# Side-chain replacements in a nanobody against a STAS domain protein

The target is a STAS domain protein from an unclassified Methanothrix.

Target sequence: MDIRESILGDVTVISISGRIDLTSVGELEARLNKAIDVSSMIVIDLEETAYISSSGLRVLLAGLKRLGRQNGHMRLAAPQLMVRNVLEISGLCNLFSIQRNLKEALDSLQAVGKIS

Starting nanobody, numbered sequentially along the chain: QVQLVESGGGLAKPGGSLRLSCVATGTSLSVKFVGWYRQAPGKDRELVAEIIPAPYKDYADSVKGRFTISRDDAKNAVYLQMSDLKSEDTAVYYCNILKISRERKVFVLEDYWGQGTRVTVSS

Here is the predicted structure of the unmutated complex.
Amino acid sequence: MDIRESILGDVTVISISGRIDLTSVGELEARLNKAIDVSSMIVIDLEETAYISSSGLRVLLAGLKRLGRQNGHMRLAAPQLMVRNVLEISGLCNLFSIQRNLKEALDSLQAVGKIS
Amino acid sequence: QVQLVESGGGLAKPGGSLRLSCVATGTSLSVKFVGWYRQAPGKDRELVAEIIPAPYKDYADSVKGRFTISRDDAKNAVYLQMSDLKSEDTAVYYCNILKISRERKVFVLEDYWGQGTRVTVSS
């Protein structure tokens, strides 16, 4: 698993390549928590994510809850079919804001930022 | 009411095999995160294997190639086939379901656990 961060204005984009599984979820948790410490607008870019375990889902949900407490926002961008199916079957599509690609995720956060 | 009952634990020699079973009542396993955890004496409980809805399975590195998780939807059961057992596999093994639900504008993660089945691997 590789994690890359990009800062685009007020938005931190966390791009995840490979598998979010038992061996890699700790790094994701550390990087996500660090990003939330300094940003209230987070995009998780899942375009290159091949797999997500229950541990990975727990980390994303904890981040979403934490952002909600500070009036922040999280978007999931570009989940591939298998990851998207896991999110749908798990019932998580009703909890996360899932966008078709990174551009749409960023655009949706610009709209929220202008309201504040 | 969700109940999970594990069975199949016992004593094995190194290199041996055991098959653990978990039968669920009060819920269907077919669309849930279902897994096996273990807890060795003096250690934290750790995930050993899980089935995610659709055909995905995940394993701890320490058991890859030796353990296989499977599910039987007709029996509402999940299994852990354990082969090439090692002394470090000695633990109490627990079946787990993760349920995600929504209550009053928030979401809740709920874990359901069985009472466990003991596996001892010794010469």

All structures and binding changes here are computed predictions, not laboratory measurements.

## I52->M and Y56->F

In the binder's CDR2, I52 touches target V86, and Y56 lies against target Y51, M82 and V86. The double mutant I52->M, Y56->F is classed as affinity-neutral in the prediction. The flexible methionine extends to target Y51, I52 and S53, while phenylalanine keeps the tyrosine's partners, suggesting that the hydroxyl is dispensable. The starting design remains the running best.

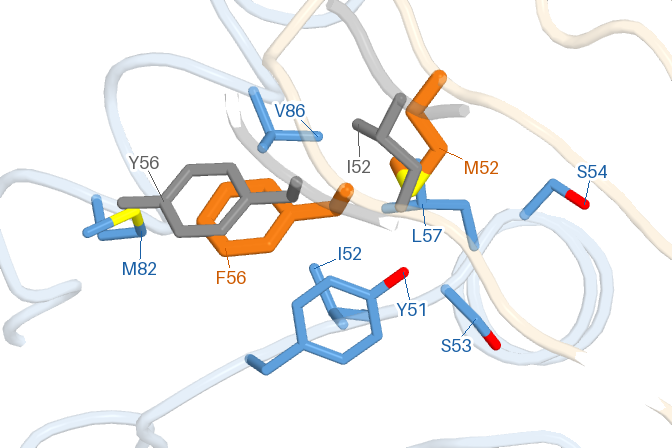
I52->M and Y56->F near target Y51, M82 and V86, with old side chains gray, new ones orange and target residues blue. These views use one predicted model apiece and draw its polar contacts as dashes; some don't hold up in repeat predictions, and the text doesn't count them.

## L109->I and D111->H

In CDR3, binder L109 meets target L61, and binder D111 forms a salt bridge with target R58. Swapped into the running best, L109->I and D111->H severely impair predicted binding. The model finds no reliable placement for this mutant. Losing the negative charge or branching the side chain nearer the backbone could each be responsible.

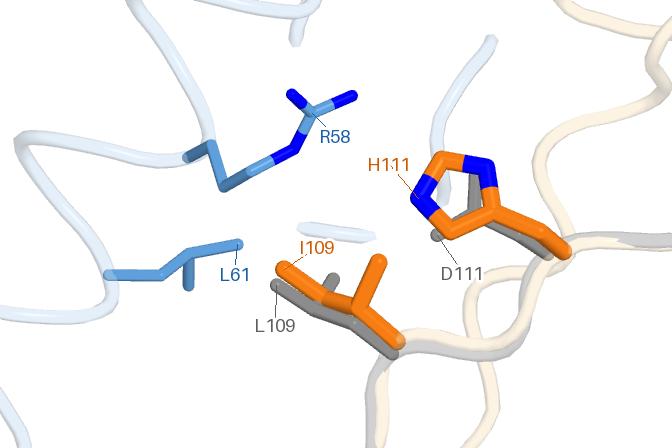
L109->I and D111->H beside target R58 and L61.

## V31->K, L98->R and D111->R

Binder V31, in CDR1, has no steady partner, whereas L98 and D111 in CDR3 both engage target R58. Predicted affinity for the V31->K, L98->R, D111->R variant falls steeply. Its position on the target is uncertain. Two arginines introduced beside R58 would plausibly repel it, though none of the replacements is tested alone.

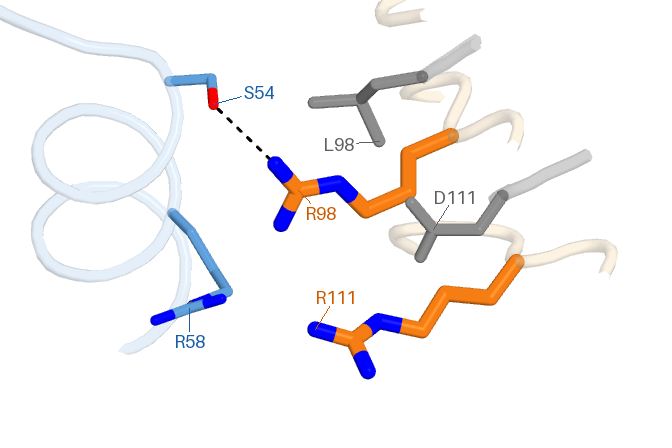
L98->R and D111->R with target S54 and R58.

## Y56->F and F107->L

Binder Y56 contacts target Y51, M82 and V86, while F107 in CDR3 covers target L61 and L95. Were the binder to take on Y56->F and F107->L, the expected result would be essentially no change in binding. F56 loses target Y51. L107 trades target L61 for L64 and K65, and binder I100 picks up L61, so this hydrophobic patch apparently does not require a ring. Neither replacement is kept.

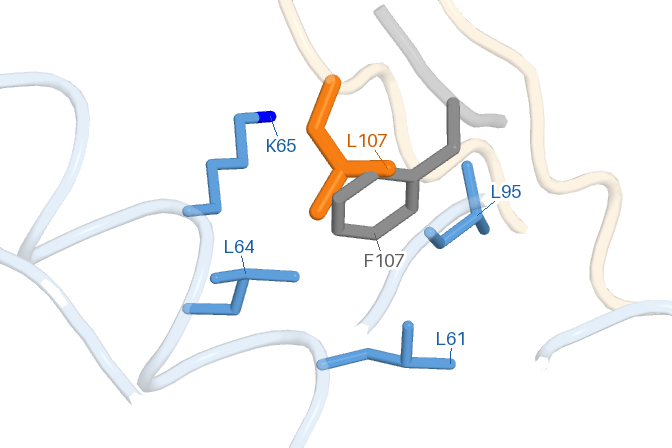
F107->L among target L61, L64, K65 and L95.

## R102->F, L109->P and D111->Q

Three changes are made to CDR3: R102->F at a position without a steady partner, L109->P at the contact with target L61, and D111->Q at the salt bridge to target R58. The predicted outcome for binding is a large decline. No dependable complex emerges. Proline may distort the loop, and glutamine cannot supply the lost charge.

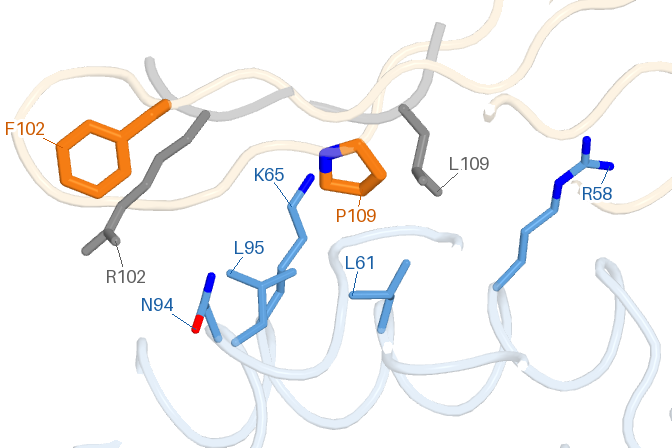
L109->P and R102->F near target L61, K65, N94 and L95.

## E50->D and L98->Y

Binder E50, in CDR2, hydrogen-bonds to the side chain and backbone of target S54, and binder L98 rests against target R58. The mutant carrying E50->D and L98->Y is predicted to be affinity-reducing. Its binding geometry is unresolved. Aspartate may be too short to reach the serine, or tyrosine too bulky beside the arginine.

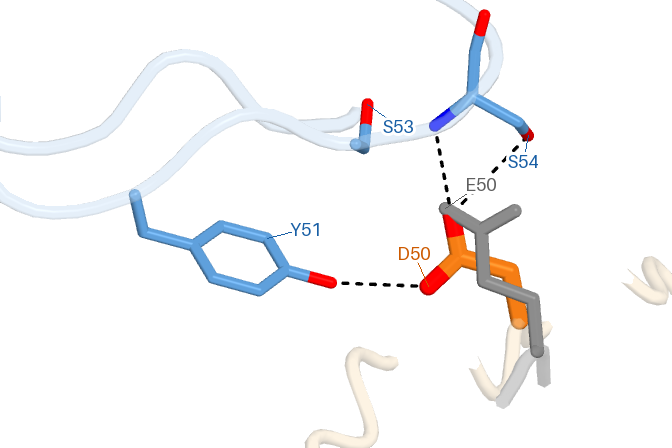
E50->D beside target Y51, S53 and S54.

## P53->L and F107->I

Binder P53, in CDR2, touches target I89, and binder F107 contacts target L61 and L95. Introduced into the running best, P53->L and F107->I greatly boost predicted binding. L53 still meets target I89, and I107 moves to target L64. Binder E50 gives up its bond to the backbone of target S54 but gains bonds to S53 and the S55 backbone. The nanobody may seat better overall, although the credit cannot be divided between the replacements. This mutant becomes the running best.

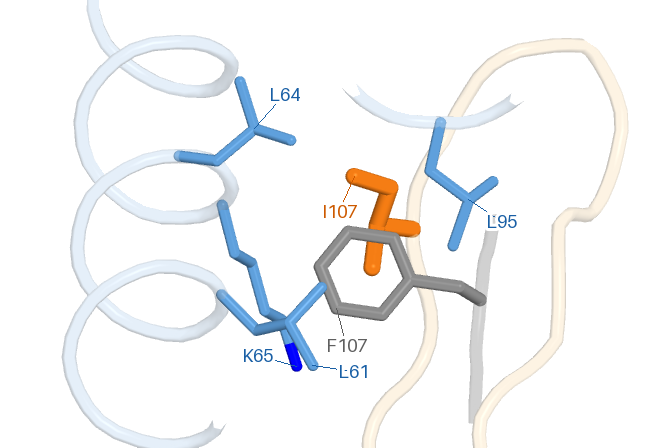
F107->I with target L61, L64, K65 and L95.

## D58->E

Binder D58, in CDR2, now touches target L22 and S53 and hydrogen-bonds to the L22 backbone, but lies near the like-charged target D21. Predicted affinity for the D58->E variant goes up. Glutamate keeps the L22 bond and adds hydrogen bonds to target S53, S54 and S55, while binder E50 forms a salt bridge with target R58. The extra methylene probably carries the carboxylate away from D21 and into the serine cluster. E58 joins the running best.

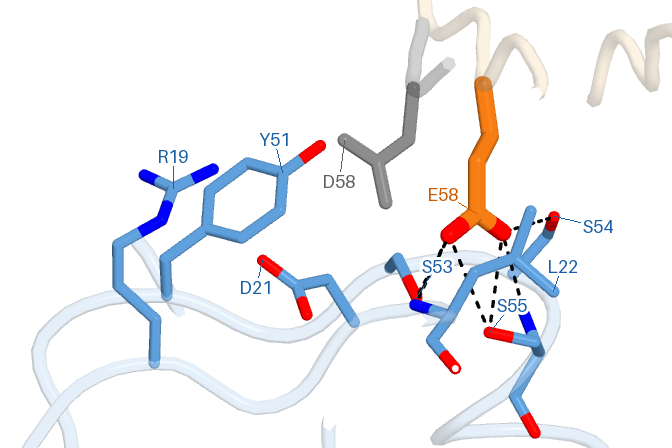
D58->E near target D21, L22, S53, S54 and S55.

## E58->F

Binder E58 ties the backbone of target L22 to the serines at target positions 53 to 55. Were the binder to take on E58->F, the modelled result would be a major loss of binding. The mutant cannot be placed with confidence. A phenyl ring cannot replace the carboxylate's hydrogen bonds, which likely leaves this polar site unsatisfied.

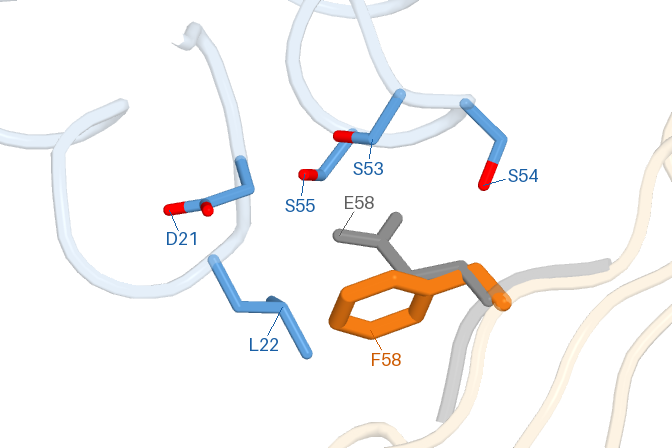
E58->F, with the variant laid onto the earlier design's pose, near target L22 and S53 to S55.

## K32->Y and R102->M

The binder receives K32->Y in CDR1, where lysine lies against target S90 and G91, and R102->M in CDR3, where arginine grazes target N94 and L95. The computed outcome for binding is a steep decline. M102 contacts target L95, but Y32 only brushes target S90. Binder F33 loses target R58 and L61, and binder E50 loses its salt bridge, suggesting that the pair disturbs the middle of the interface.

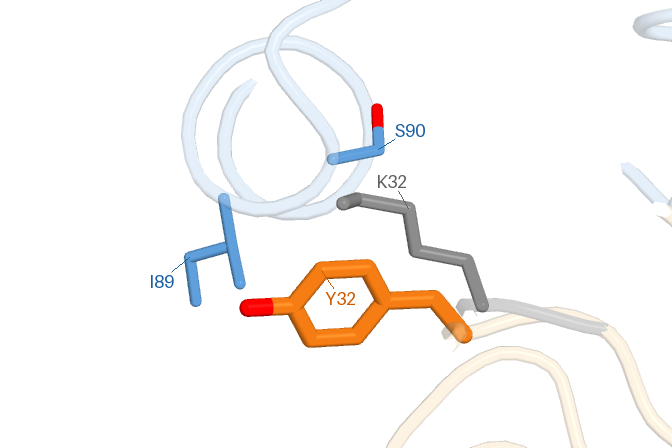
K32->Y near target I89 and S90, with the old binder laid onto the new pose.

## Y56->F

In the running best, binder Y56 contacts target V86. Taken alone, the Y56->F mutant is classed as affinity-neutral by the model. Phenylalanine also reaches target Y51, S53 and S54, without evident benefit. The ring seems sufficient with or without its hydroxyl, and tyrosine stays.

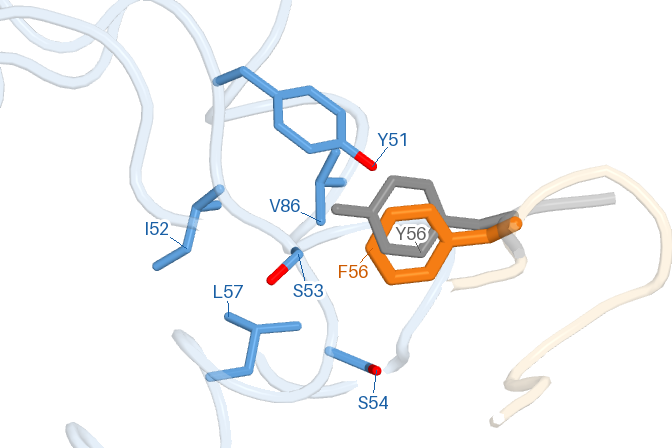
Y56->F among target Y51, S53, S54 and V86.

## L109->V

Binder L109 lies against target L61 and K65. Placed in the running best, the L109->V change sharply impairs predicted binding. Valine makes only glancing contact with target R58 and L61. The nanobody shifts, binder F33 loses those same residues, and binder E58 comes close to target D21. Leucine's reach and shape appear to hold the binder in register, which would also fit the earlier mutants containing isoleucine or proline here.

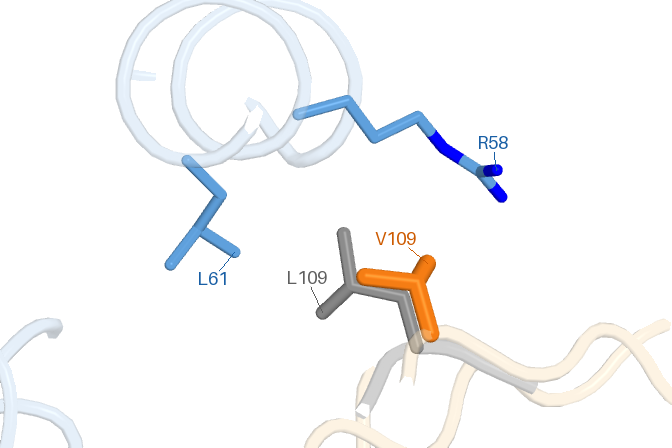
L109->V near target R58 and L61, with the old binder laid onto the new pose.

## F33->L and L98->W

Binder F33, in CDR1, spans target S54, L57, R58, L61 and L92, and binder L98 adjoins target R58. Predicted affinity for the F33->L, L98->W variant drops substantially. The binder shifts, L33 retains only target S54, and W98 spreads over target L57, R58 and S90. Binder E50 loses its salt bridge. A larger ring at 98 apparently cannot substitute for the one removed at 33, though either replacement may be the harmful one.

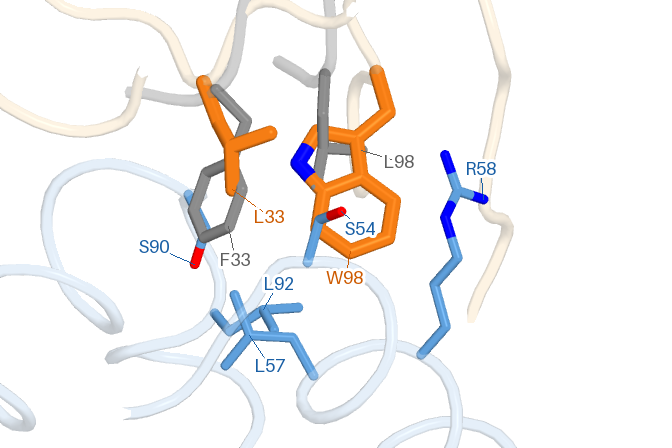
F33->L and L98->W near target S54, L57, R58, S90 and L92, with the old binder laid onto the new pose.

## L53->R

Binder L53 now makes only light contact with target I89. Were the binder to adopt L53->R, the predicted result would be a loss of binding. Arginine lies more fully against I89, but binder E58 loses hydrogen bonds to target L22 and S53, and binder E50 exchanges its salt bridge for bonds to target serines. The long, charged side chain seems to unsettle CDR2's polar network.

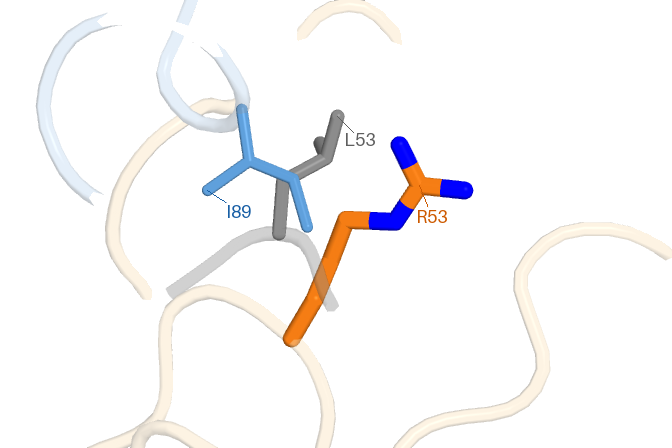
L53->R beside target I89, with the old binder laid onto the new pose.

## I107->Y

A change is made to the binder where CDR3 meets target L61, L64 and K65: I107->Y. The expected outcome for binding is a pronounced decline. No convincing bound arrangement is found. Phenylalanine was accommodated here in the starting design, so a ring alone is an incomplete explanation. The added hydroxyl may suit the hydrophobic patch poorly, or the altered interface may leave less room.

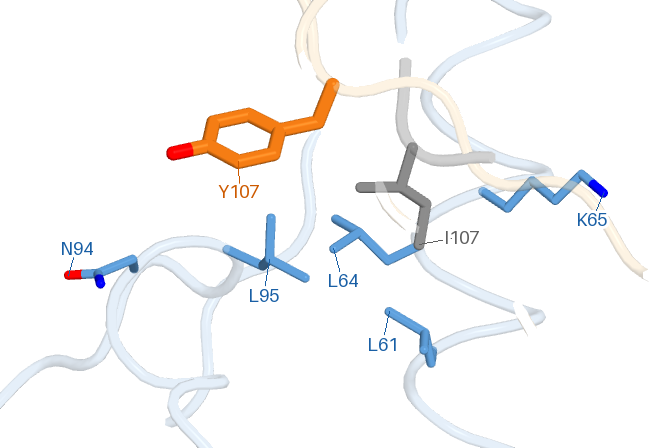
I107->Y with target L61, L64, K65, N94 and L95.

## F33->T and E58->H

Binder F33 covers the target surface around L57 and L61, while binder E58 bonds to the target's serine cluster. The F33->T, E58->H mutant is predicted to be strongly affinity-reducing. The model does not settle on a complex. Threonine offers much less nonpolar surface, and histidine lacks the carboxylate, so two likely anchors are altered at once.

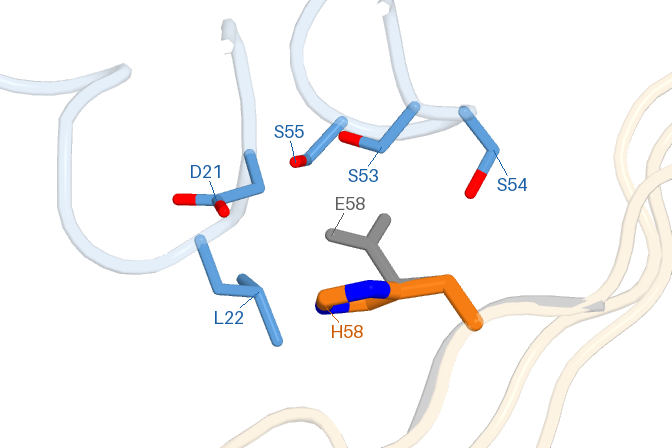
E58->H, with the variant laid onto the earlier design's pose, near target D21, L22 and S53 to S55.

## K32->I, I52->L and A54->G

Binder K32 touches target S90 and G91, binder I52 touches target S54 and S90, and binder A54 has no steady partner. Swapped into the running best, K32->I, I52->L and A54->G boost predicted binding. I32 meets target L92, L52 adds target L57, and G54 skims target I89. Binder L53 and I100 also gain target S90 and L95, respectively. Closer hydrophobic packing is a plausible cause, although no replacement is isolated. All three enter the running best.

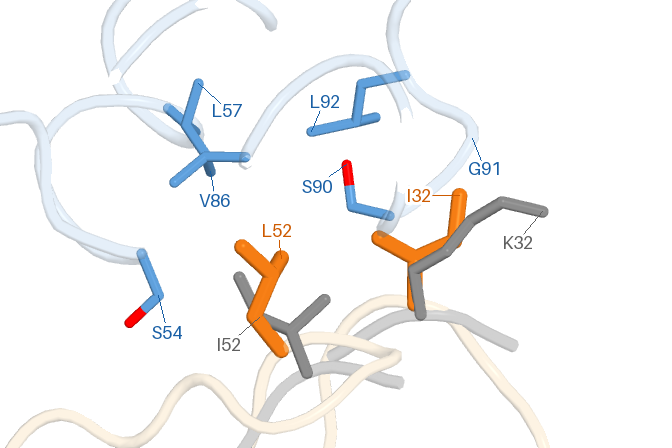
I52->L and K32->I near target S54, L57, S90 and L92.

## Y56->F, E58->D and L109->V

Binder Y56 contacts target V86 and I89, binder E58 bonds to the target serines, and binder L109 meets target L61 and K65. Predicted affinity for the Y56->F, E58->D, L109->V variant goes down markedly. Its placement is unreliable. This agrees with the single replacements on earlier backgrounds, where F56 was neutral but D58 and V109 were each inferior to the longer residue.

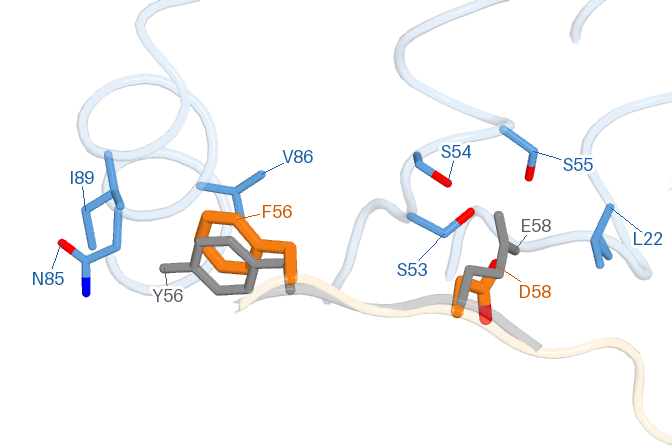
E58->D and Y56->F, with the variant laid onto the earlier design's pose, near target L22, S53 to S55, V86 and I89.

## The resulting design and the target's preferences

The best design overall carries K32->I, I52->L, P53->L, A54->G, D58->E and F107->I. Its interface is modelled with confidence, and its predicted binding is far better than that of the starting nanobody.

Final sequence: QVQLVESGGGLAKPGGSLRLSCVATGTSLSVIFVGWYRQAPGKDRELVAEILLGPYKEYADSVKGRFTISRDDAKNAVYLQMSDLKSEDTAVYYCNILKISRERKVIVLEDYWGQGTRVTVSS

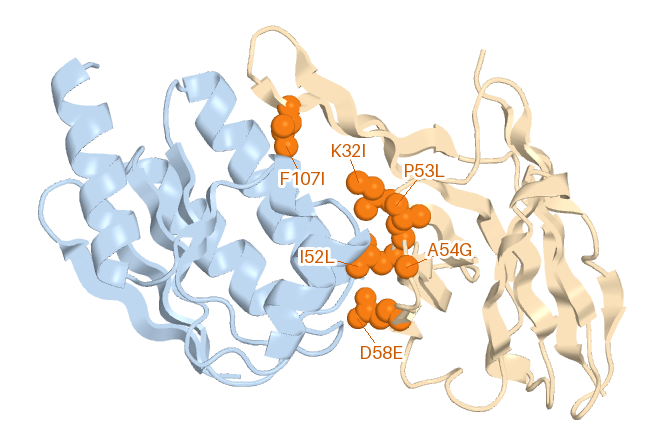
The whole final complex, with the target pale blue, the binder pale orange and side chains that differ from the start as orange spheres.

At the polar site formed by target L22's backbone and S53 to S55, the predictions favor glutamate at binder position 58, long enough to reach the serines while avoiding target D21. They also favor keeping binder E50 and D111 paired with target R58, with L98 alongside, although these three positions are only changed in combination with others.

Across the hydrophobic helical surface of target L57, L61, L64 and L92, the predictions favor a central phenylalanine at binder position 33, leucine at 109 and a nonpolar residue such as isoleucine at 107. Aliphatic residues at binder positions 32, 52 and 53, with glycine at 54, belong to favorable combinations, and either tyrosine or phenylalanine serves at 56 against target V86.

The clearest things to avoid, according to the predictions, are a shorter or aromatic residue at binder position 58, valine at 109, tyrosine at 107 and arginine at 53. Combinations that shrink binder F33, enlarge binder L98 or remove the negative charge of binder D111 are also disfavored.